# Designing a minibinder against a Streptomyces TetR/AcrR family domain

This site mixes exposed aromatic and aliphatic side chains with polar loops and arginines, so a binder must cover oily surface without leaving polar groups unpaired. The target is a TetR/AcrR family transcriptional regulator C-terminal domain-containing protein from Streptomyces. All structures and effects on binding come from computational prediction, not laboratory measurement.

Target sequence: LWEPSGDWRADMIRVAHQTRALMHRHTWLPRLMSPVYGFSPNALRYLEHCLACLDPFEAPYGTKMELVAMVNGVVTTYVGNEIATVERARSLPWSQEQENAARIAYLGRQVASGAYPRLAASFAEDAGPIDLEGVFERALTRVLDGFA

Starting binder: SDEKEAKKLTKKLSKKLAKMAKDKKDDEEAVEIAVKLAKLESKDIDEDFTVDFVEKLEDVLEEYRDNAEIGVDFIIGYLFGEIAGHYLLKELSN

Backbone model:
């Protein structure tokens, strides 16, 4: 285990990025990330290390546990979606361009109905493929900012 | 499918755990089922982890055999936590 740096924000960002890389190497891993772990020796050592990284953060341990849980939740949810996106693309009998065109056509018909004015505005702003890494980075920093 | 197989193994394991608690006897098949379930869920567990995990699982089962009702949810949580923790600790050593 690497030594905490004294900068709890930087340490939690480091943990999150290492976990993301690990999950892409072991795509089954997000499924095993449960908030009710706590019982096994390896899970306890991991949680203890996270709390050690949070020593400089002046907060009750309940808040620190919430911080760890929220970081793990962001990583698991966003990386799980990244993995699912890749697996879905591989399973389709048509190209990504064909899939995008069909999706855009369907959304265009839904938007034309007028039933979804806010989604229509959202789609009008989004012209390209999703920036998965940027979305992950922003989610992570926004969660950590919420605790600072 | 892997989800159907995991459900079958979980039901088998639950029956074995209940019998172990009743009979106060070890059951090698229960350990084998737990290992099969771990391999099915994780897809690439190394053999060194499997050996260490079997020892830990036997100790935990022995502890609860006489004193507590063993639930399959507890064993699944232990299994998942030990596997996930193994890879996380290894990654955070770099």

Each round mutates the template, the best binder so far.

## 1. Positions 82 and 92

Mutating glutamate 82 to asparagine and leucine 92 to methionine yields a tighter predicted binder. In binder helix 4, Asn82 still hydrogen-bonds to target Ser40 and Asn42, now without a charge. Met92 keeps the backbone bond to target Trp2 and packing against Val15 and Tyr46, but no longer packs against Trp2 or Gln18. Neither mutation can be credited alone, and both enter the template.

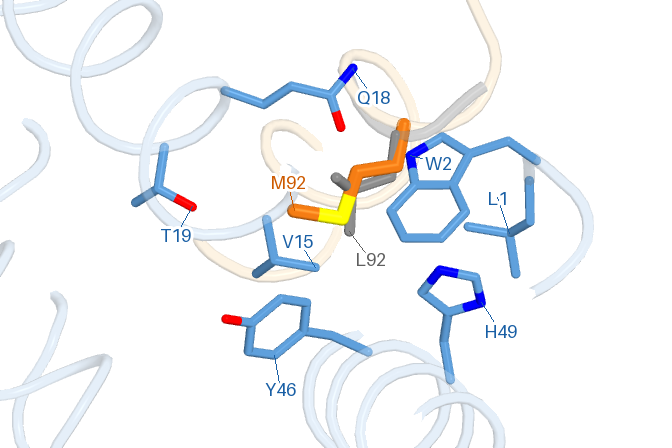
Leucine 92 (gray) to methionine (orange), with target residues in blue, including Trp2, Val15 and Tyr46. Here and below, any dashes link polar atoms that lie close in one sampled model; the text counts only contacts that most of the models share.

## 2. Positions 51, 82 and 92

Predicted binding after mutating valine 51 to lysine, asparagine 82 to glutamate and methionine 92 to leucine is weaker. Val51, in helix 3, lies against target Trp28, a contact that lysine gives up. Binder Glu47 also loses its hydrogen bonds to target His26 and Trp28. Because the other mutations undo round 1, lysine's share is uncertain. The template stands.

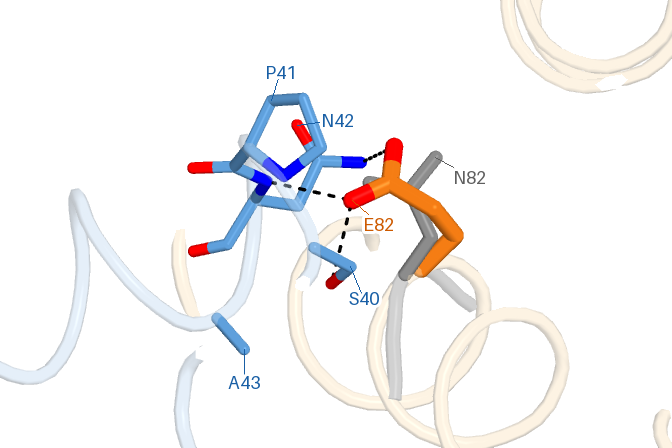
Asparagine 82 to glutamate, beside target Ser40, Pro41, Asn42 and Ala43.

## 3. Positions 78 and 84

With tyrosine 78 changed to tryptophan and alanine 84 to methionine, the binder is a far weaker predicted hit. Tyr78 ordinarily rests on target Phe39, Ser40 and Pro41, while Ala84 grazes Leu29, Leu32 and Met33. The mutant cannot be placed reliably on the target, perhaps because one or both larger side chains crowd the interface. Both are discarded.

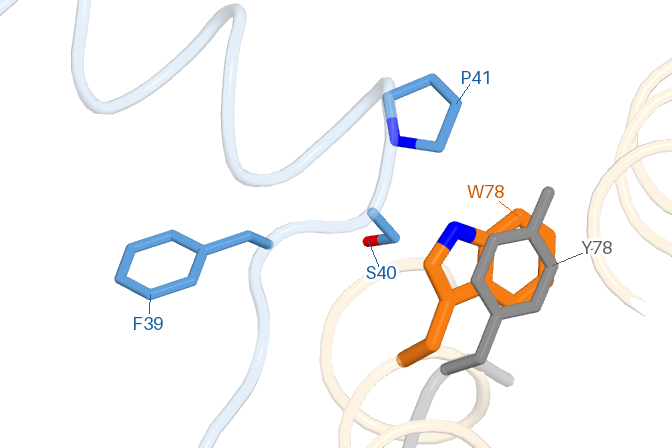
Tyrosine 78 to tryptophan, with target Phe39, Ser40 and Pro41.

## 4. Position 70

Isoleucine 70 to glutamate is favorable for predicted binding and is retained. Neither side chain at this helix 4 position holds a target contact, and binder Phe80 loses its packing against target Tyr37, so the contacts do not explain the gain.

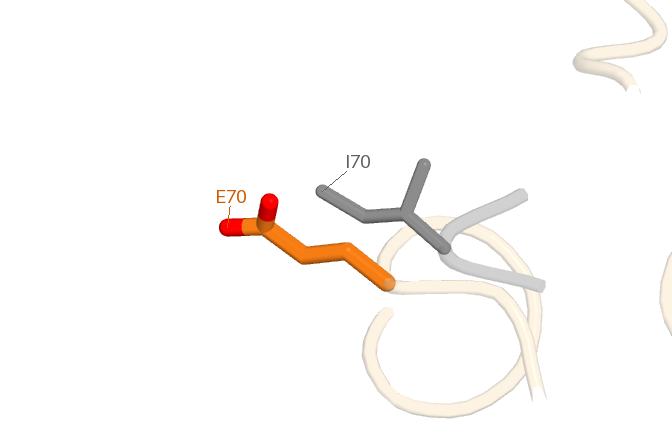
Isoleucine 70 to glutamate, with no target residue close enough to draw.

## 5. Position 81

Glycine 81 to aspartate probably makes little difference to predicted binding. Glycine only brushes target Ser40 and Ala43, whereas aspartate hydrogen-bonds to Ser40. Binder Tyr78 loses its own backbone bond to Ser40, which may cancel the benefit. Glycine stays.

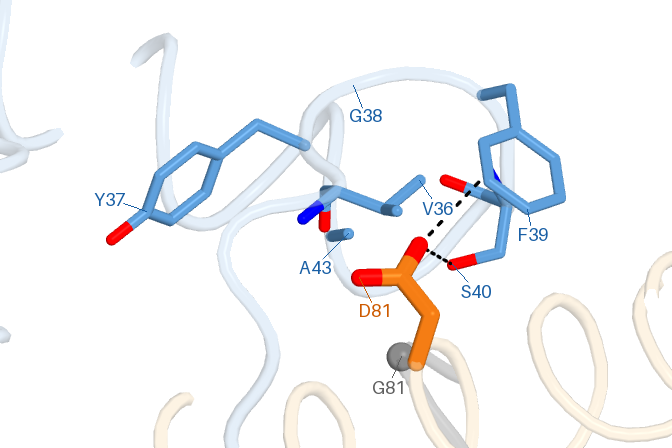
Glycine 81 to aspartate, beside target Val36 through Ser40 and Ala43.

## 6. Position 14

If serine 14 becomes isoleucine, the complex is expected to form more readily. This helix 1 position has no lasting target contact either way. Better packing within the binder is a possible but unconfirmed cause. Ile14 joins the template.

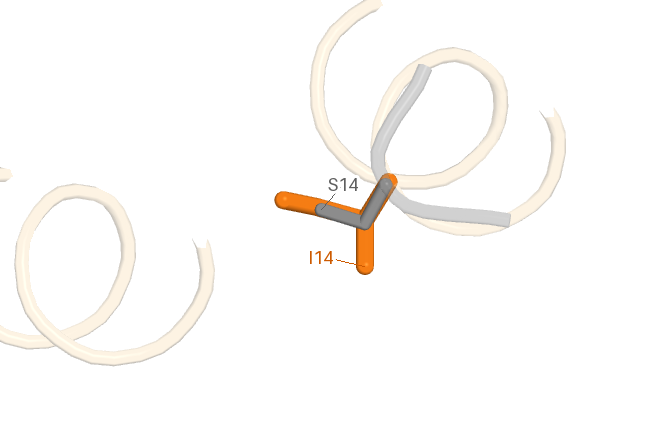
Serine 14 to isoleucine, with no target residue within drawing range.

## 7. Position 73

Mutating aspartate 73 to proline yields a much looser predicted binder and is rejected. Neither residue engages the target. Proline lacks a backbone amide hydrogen, so it plausibly distorts helix 4, which carries most of the interface.

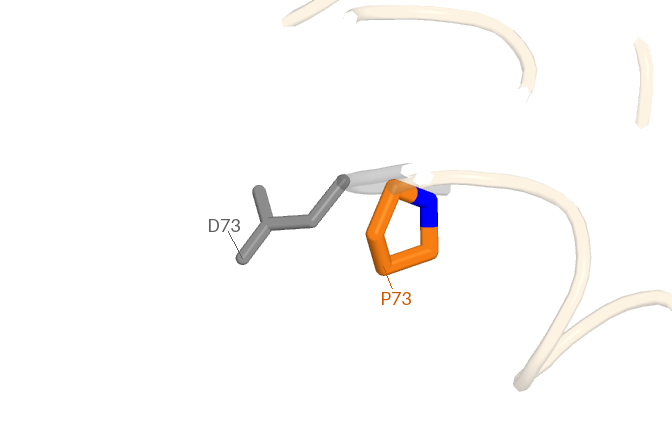
Aspartate 73 to proline, with no target residue near enough to show.

## 8. Position 91

Modelled binding after mutating glutamate 91 to methionine is weaker. Methionine preserves packing against target Gln18 and Leu22 but loses the salt bridge to Arg25 and the backbone bond to Gln18. This suggests that charge pairing matters here, and Glu91 remains.

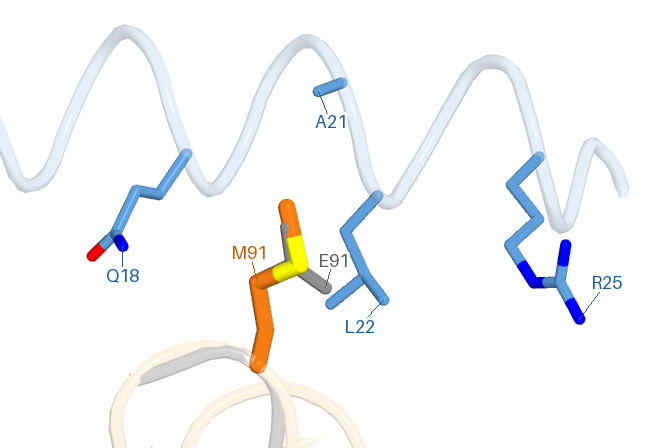
Glutamate 91 to methionine, near target Gln18, Ala21, Leu22 and Arg25.

## 9. Position 88

With leucine 88 changed to isoleucine, the binder is a predicted hit comparable to the template. Both isomers nestle against target Thr19, Leu22, Met33 and Tyr46, and nearby contacts are both gained and lost. The pocket appears to accept either shape, and leucine is kept.

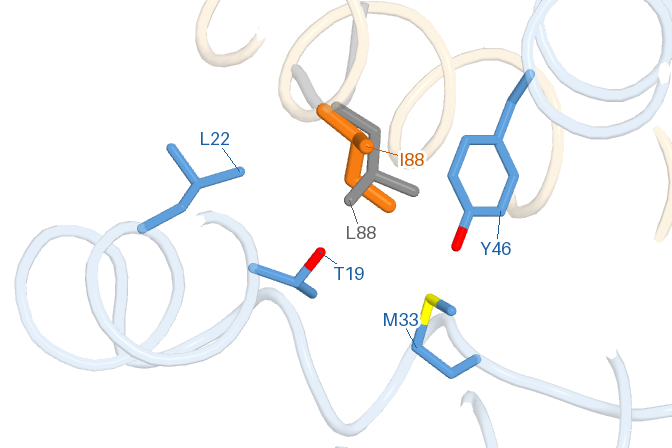
Leucine 88 to isoleucine, among target Thr19, Leu22, Met33 and Tyr46.

## 10. Position 86

Histidine 86 to leucine has essentially no effect on computed binding. Histidine skims target Asn42 and leucine packs against it, but a hydrocarbon presumably gains little from this polar neighbor. The template is unchanged.

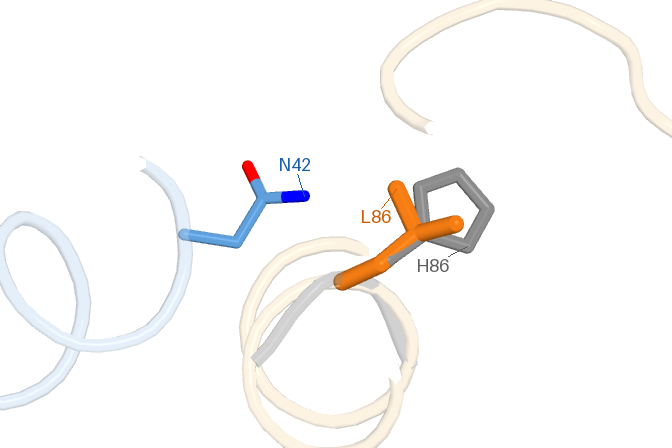
Histidine 86 to leucine, beside target Asn42.

## 11. Positions 48, 50 and 81

Mutating aspartate 48 to lysine, threonine 50 to valine and glycine 81 to aspartate probably leaves predicted binding about the same. In helix 3, position 48 remains clear of the target, and Val50 meets target Trp28 as the similarly shaped threonine does. Asp81 now bonds to the backbone of target Phe39, while binder Tyr78 again loses its bond to Ser40. None is adopted.

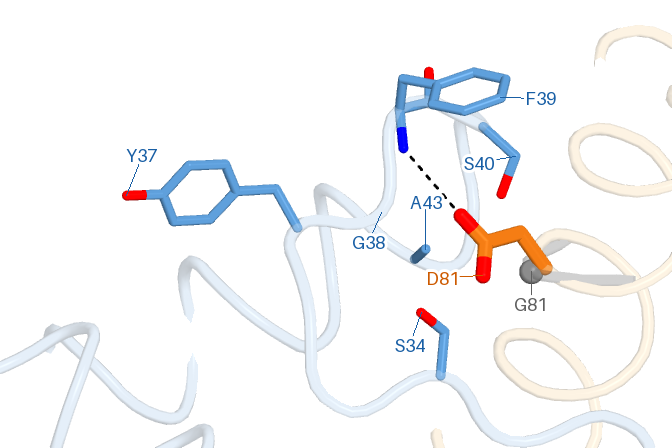
Glycine 81 to aspartate, near target Ser34, Tyr37 through Ser40 and Ala43.

## 12. Positions 80, 91 and 93

If phenylalanine 80 becomes tryptophan, glutamate 91 becomes tyrosine and serine 93 becomes valine, the complex is expected to form far less readily. Trp80 still packs against target Leu32. Tyr91 trades the Arg25 salt bridge for a hydrogen bond and loses Gln18, and Val93 cannot make serine's hydrogen bond to the backbone of target Leu1. These polar losses may contribute, although none is isolated. The set is dropped.

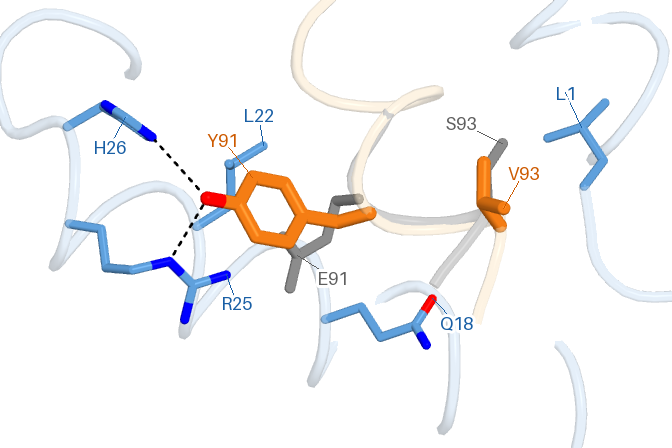
Glutamate 91 to tyrosine and serine 93 to valine, with target Leu1, Gln18, Leu22, Arg25 and His26.

## 13. Positions 78, 88 and 91

Mutating tyrosine 78 to leucine, leucine 88 to alanine and glutamate 91 to valine yields a much looser predicted binder. Leu78 loses target Gly38 and the backbone bond to Ser40. Ala88 reaches only Tyr46 in its pocket, and Val91 gives up Leu22 and Arg25. The smaller side chains likely leave the interface underfilled, but their shares cannot be separated. The template stands.

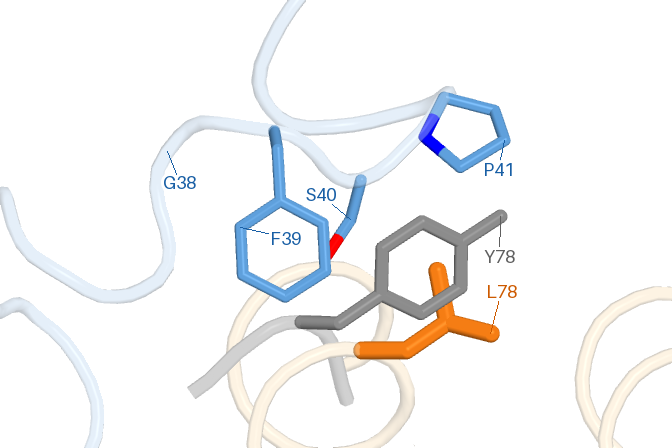
Tyrosine 78 to leucine, along target Gly38, Phe39, Ser40 and Pro41.

## 14. Position 83

Predicted binding after mutating isoleucine 83 to histidine is far weaker. Isoleucine packs against target Trp28 and Leu32, whereas histidine only grazes Leu32, and binder Glu47 loses its bond to Trp28. A polar ring seems ill suited to this oily patch, so Ile83 stays.

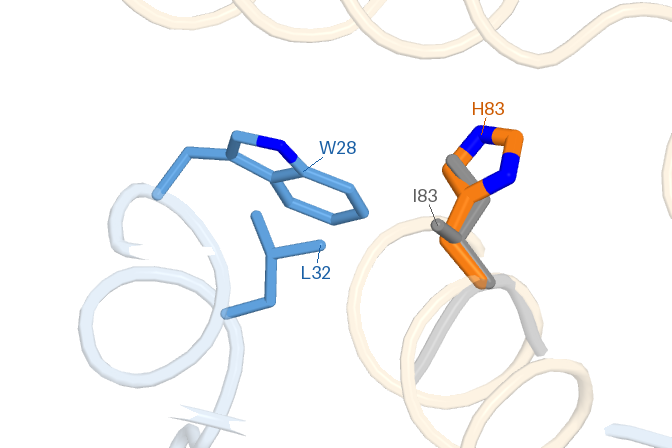
Isoleucine 83 to histidine, beside target Trp28 and Leu32.

## 15. Positions 41, 44 and 80

With glutamate 41 changed to tyrosine, aspartate 44 to asparagine and phenylalanine 80 to tyrosine, the binder is a stronger predicted hit. Positions 41, in helix 2, and 44, in the following loop, lack stable target contacts before and after. Tyr80 keeps target Leu32 and adds Tyr37, while binder Ser42 gains a hydrogen bond to target Asn42. The extra aromatic packing may help, but credit belongs to the set, which is carried forward.

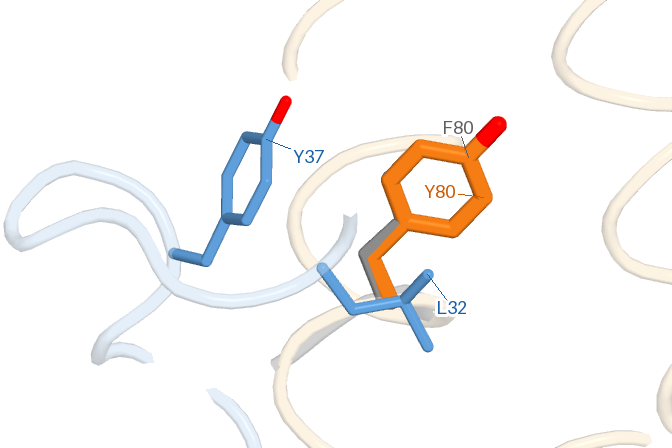
Phenylalanine 80 to tyrosine, with target Leu32 and Tyr37.

## 16. Position 84

Alanine 84 to glycine is strongly unfavorable for modelled binding and is discarded. Both residues sit lightly against target Leu29, Leu32 and Met33, yet binder Ser42 and Glu91 lose hydrogen bonds to the target. Glycine's flexibility may loosen helix 4. Given round 3, the position may need a residue that is both small and helix-forming.

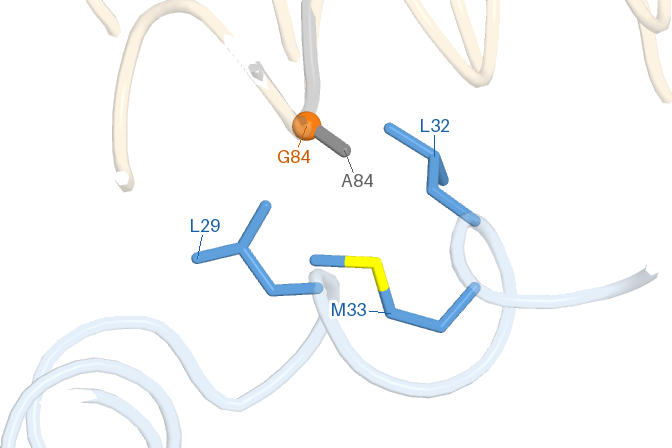
Alanine 84 to glycine, facing target Leu29, Leu32 and Met33.

## What the target wants from a binder

The best design comes from round 15 and carries the new residues Ile14, Tyr41, Asn44, Glu70, Tyr80, Asn82 and Met92. Its interface is confidently modelled, and its predicted binding is far better than at the start.

Final binder: SDEKEAKKLTKKLIKKLAKMAKDKKDDEEAVEIAVKLAKLYSKNIDEDFTVDFVEKLEDVLEEYRDNAEEGVDFIIGYLYGNIAGHYLLKEMSN

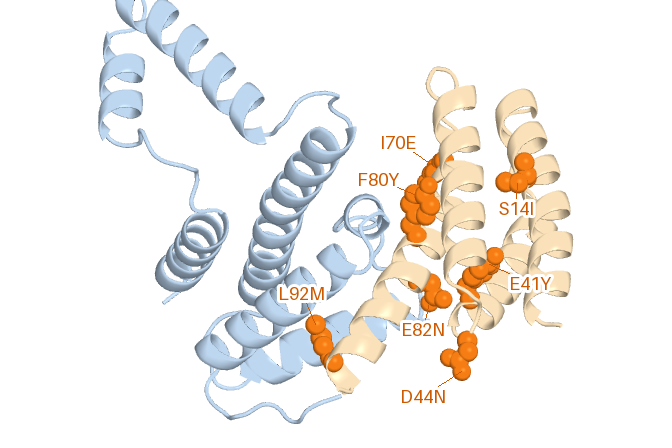
The final complex, with the target pale blue, the binder pale orange and side chains that differ from the start as orange spheres.

The predictions favor an unbroken helix 4 with a hydrophobic face: Ile83 against target Trp28 and Leu32, alanine at 84, and leucine or isoleucine at 88. In the best design, binder Tyr78, Tyr80 and Tyr87 add aromatic packing, Leu89 and Met92 meet target Tyr46, and Val51 helps cover target Trp28.

Among polar contacts, the clearest support is for binder Glu91 pairing with target Arg25. Binder Asn82 at target Ser40 and Asn42, and Ser93 at target Leu1, are also retained, though neither is tested alone. Extra contacts at binder positions 81 and 86 bring no predicted gain, whereas Ile14 and Glu70 help from outside the interface.

The predictions argue against proline at 73, histidine at 83, glycine at 84 and removing the charge at 91. Lysine at 51, enlarging 78 and 84, and shrinking 78 and 88 are also suspect, although these appear only in combinations.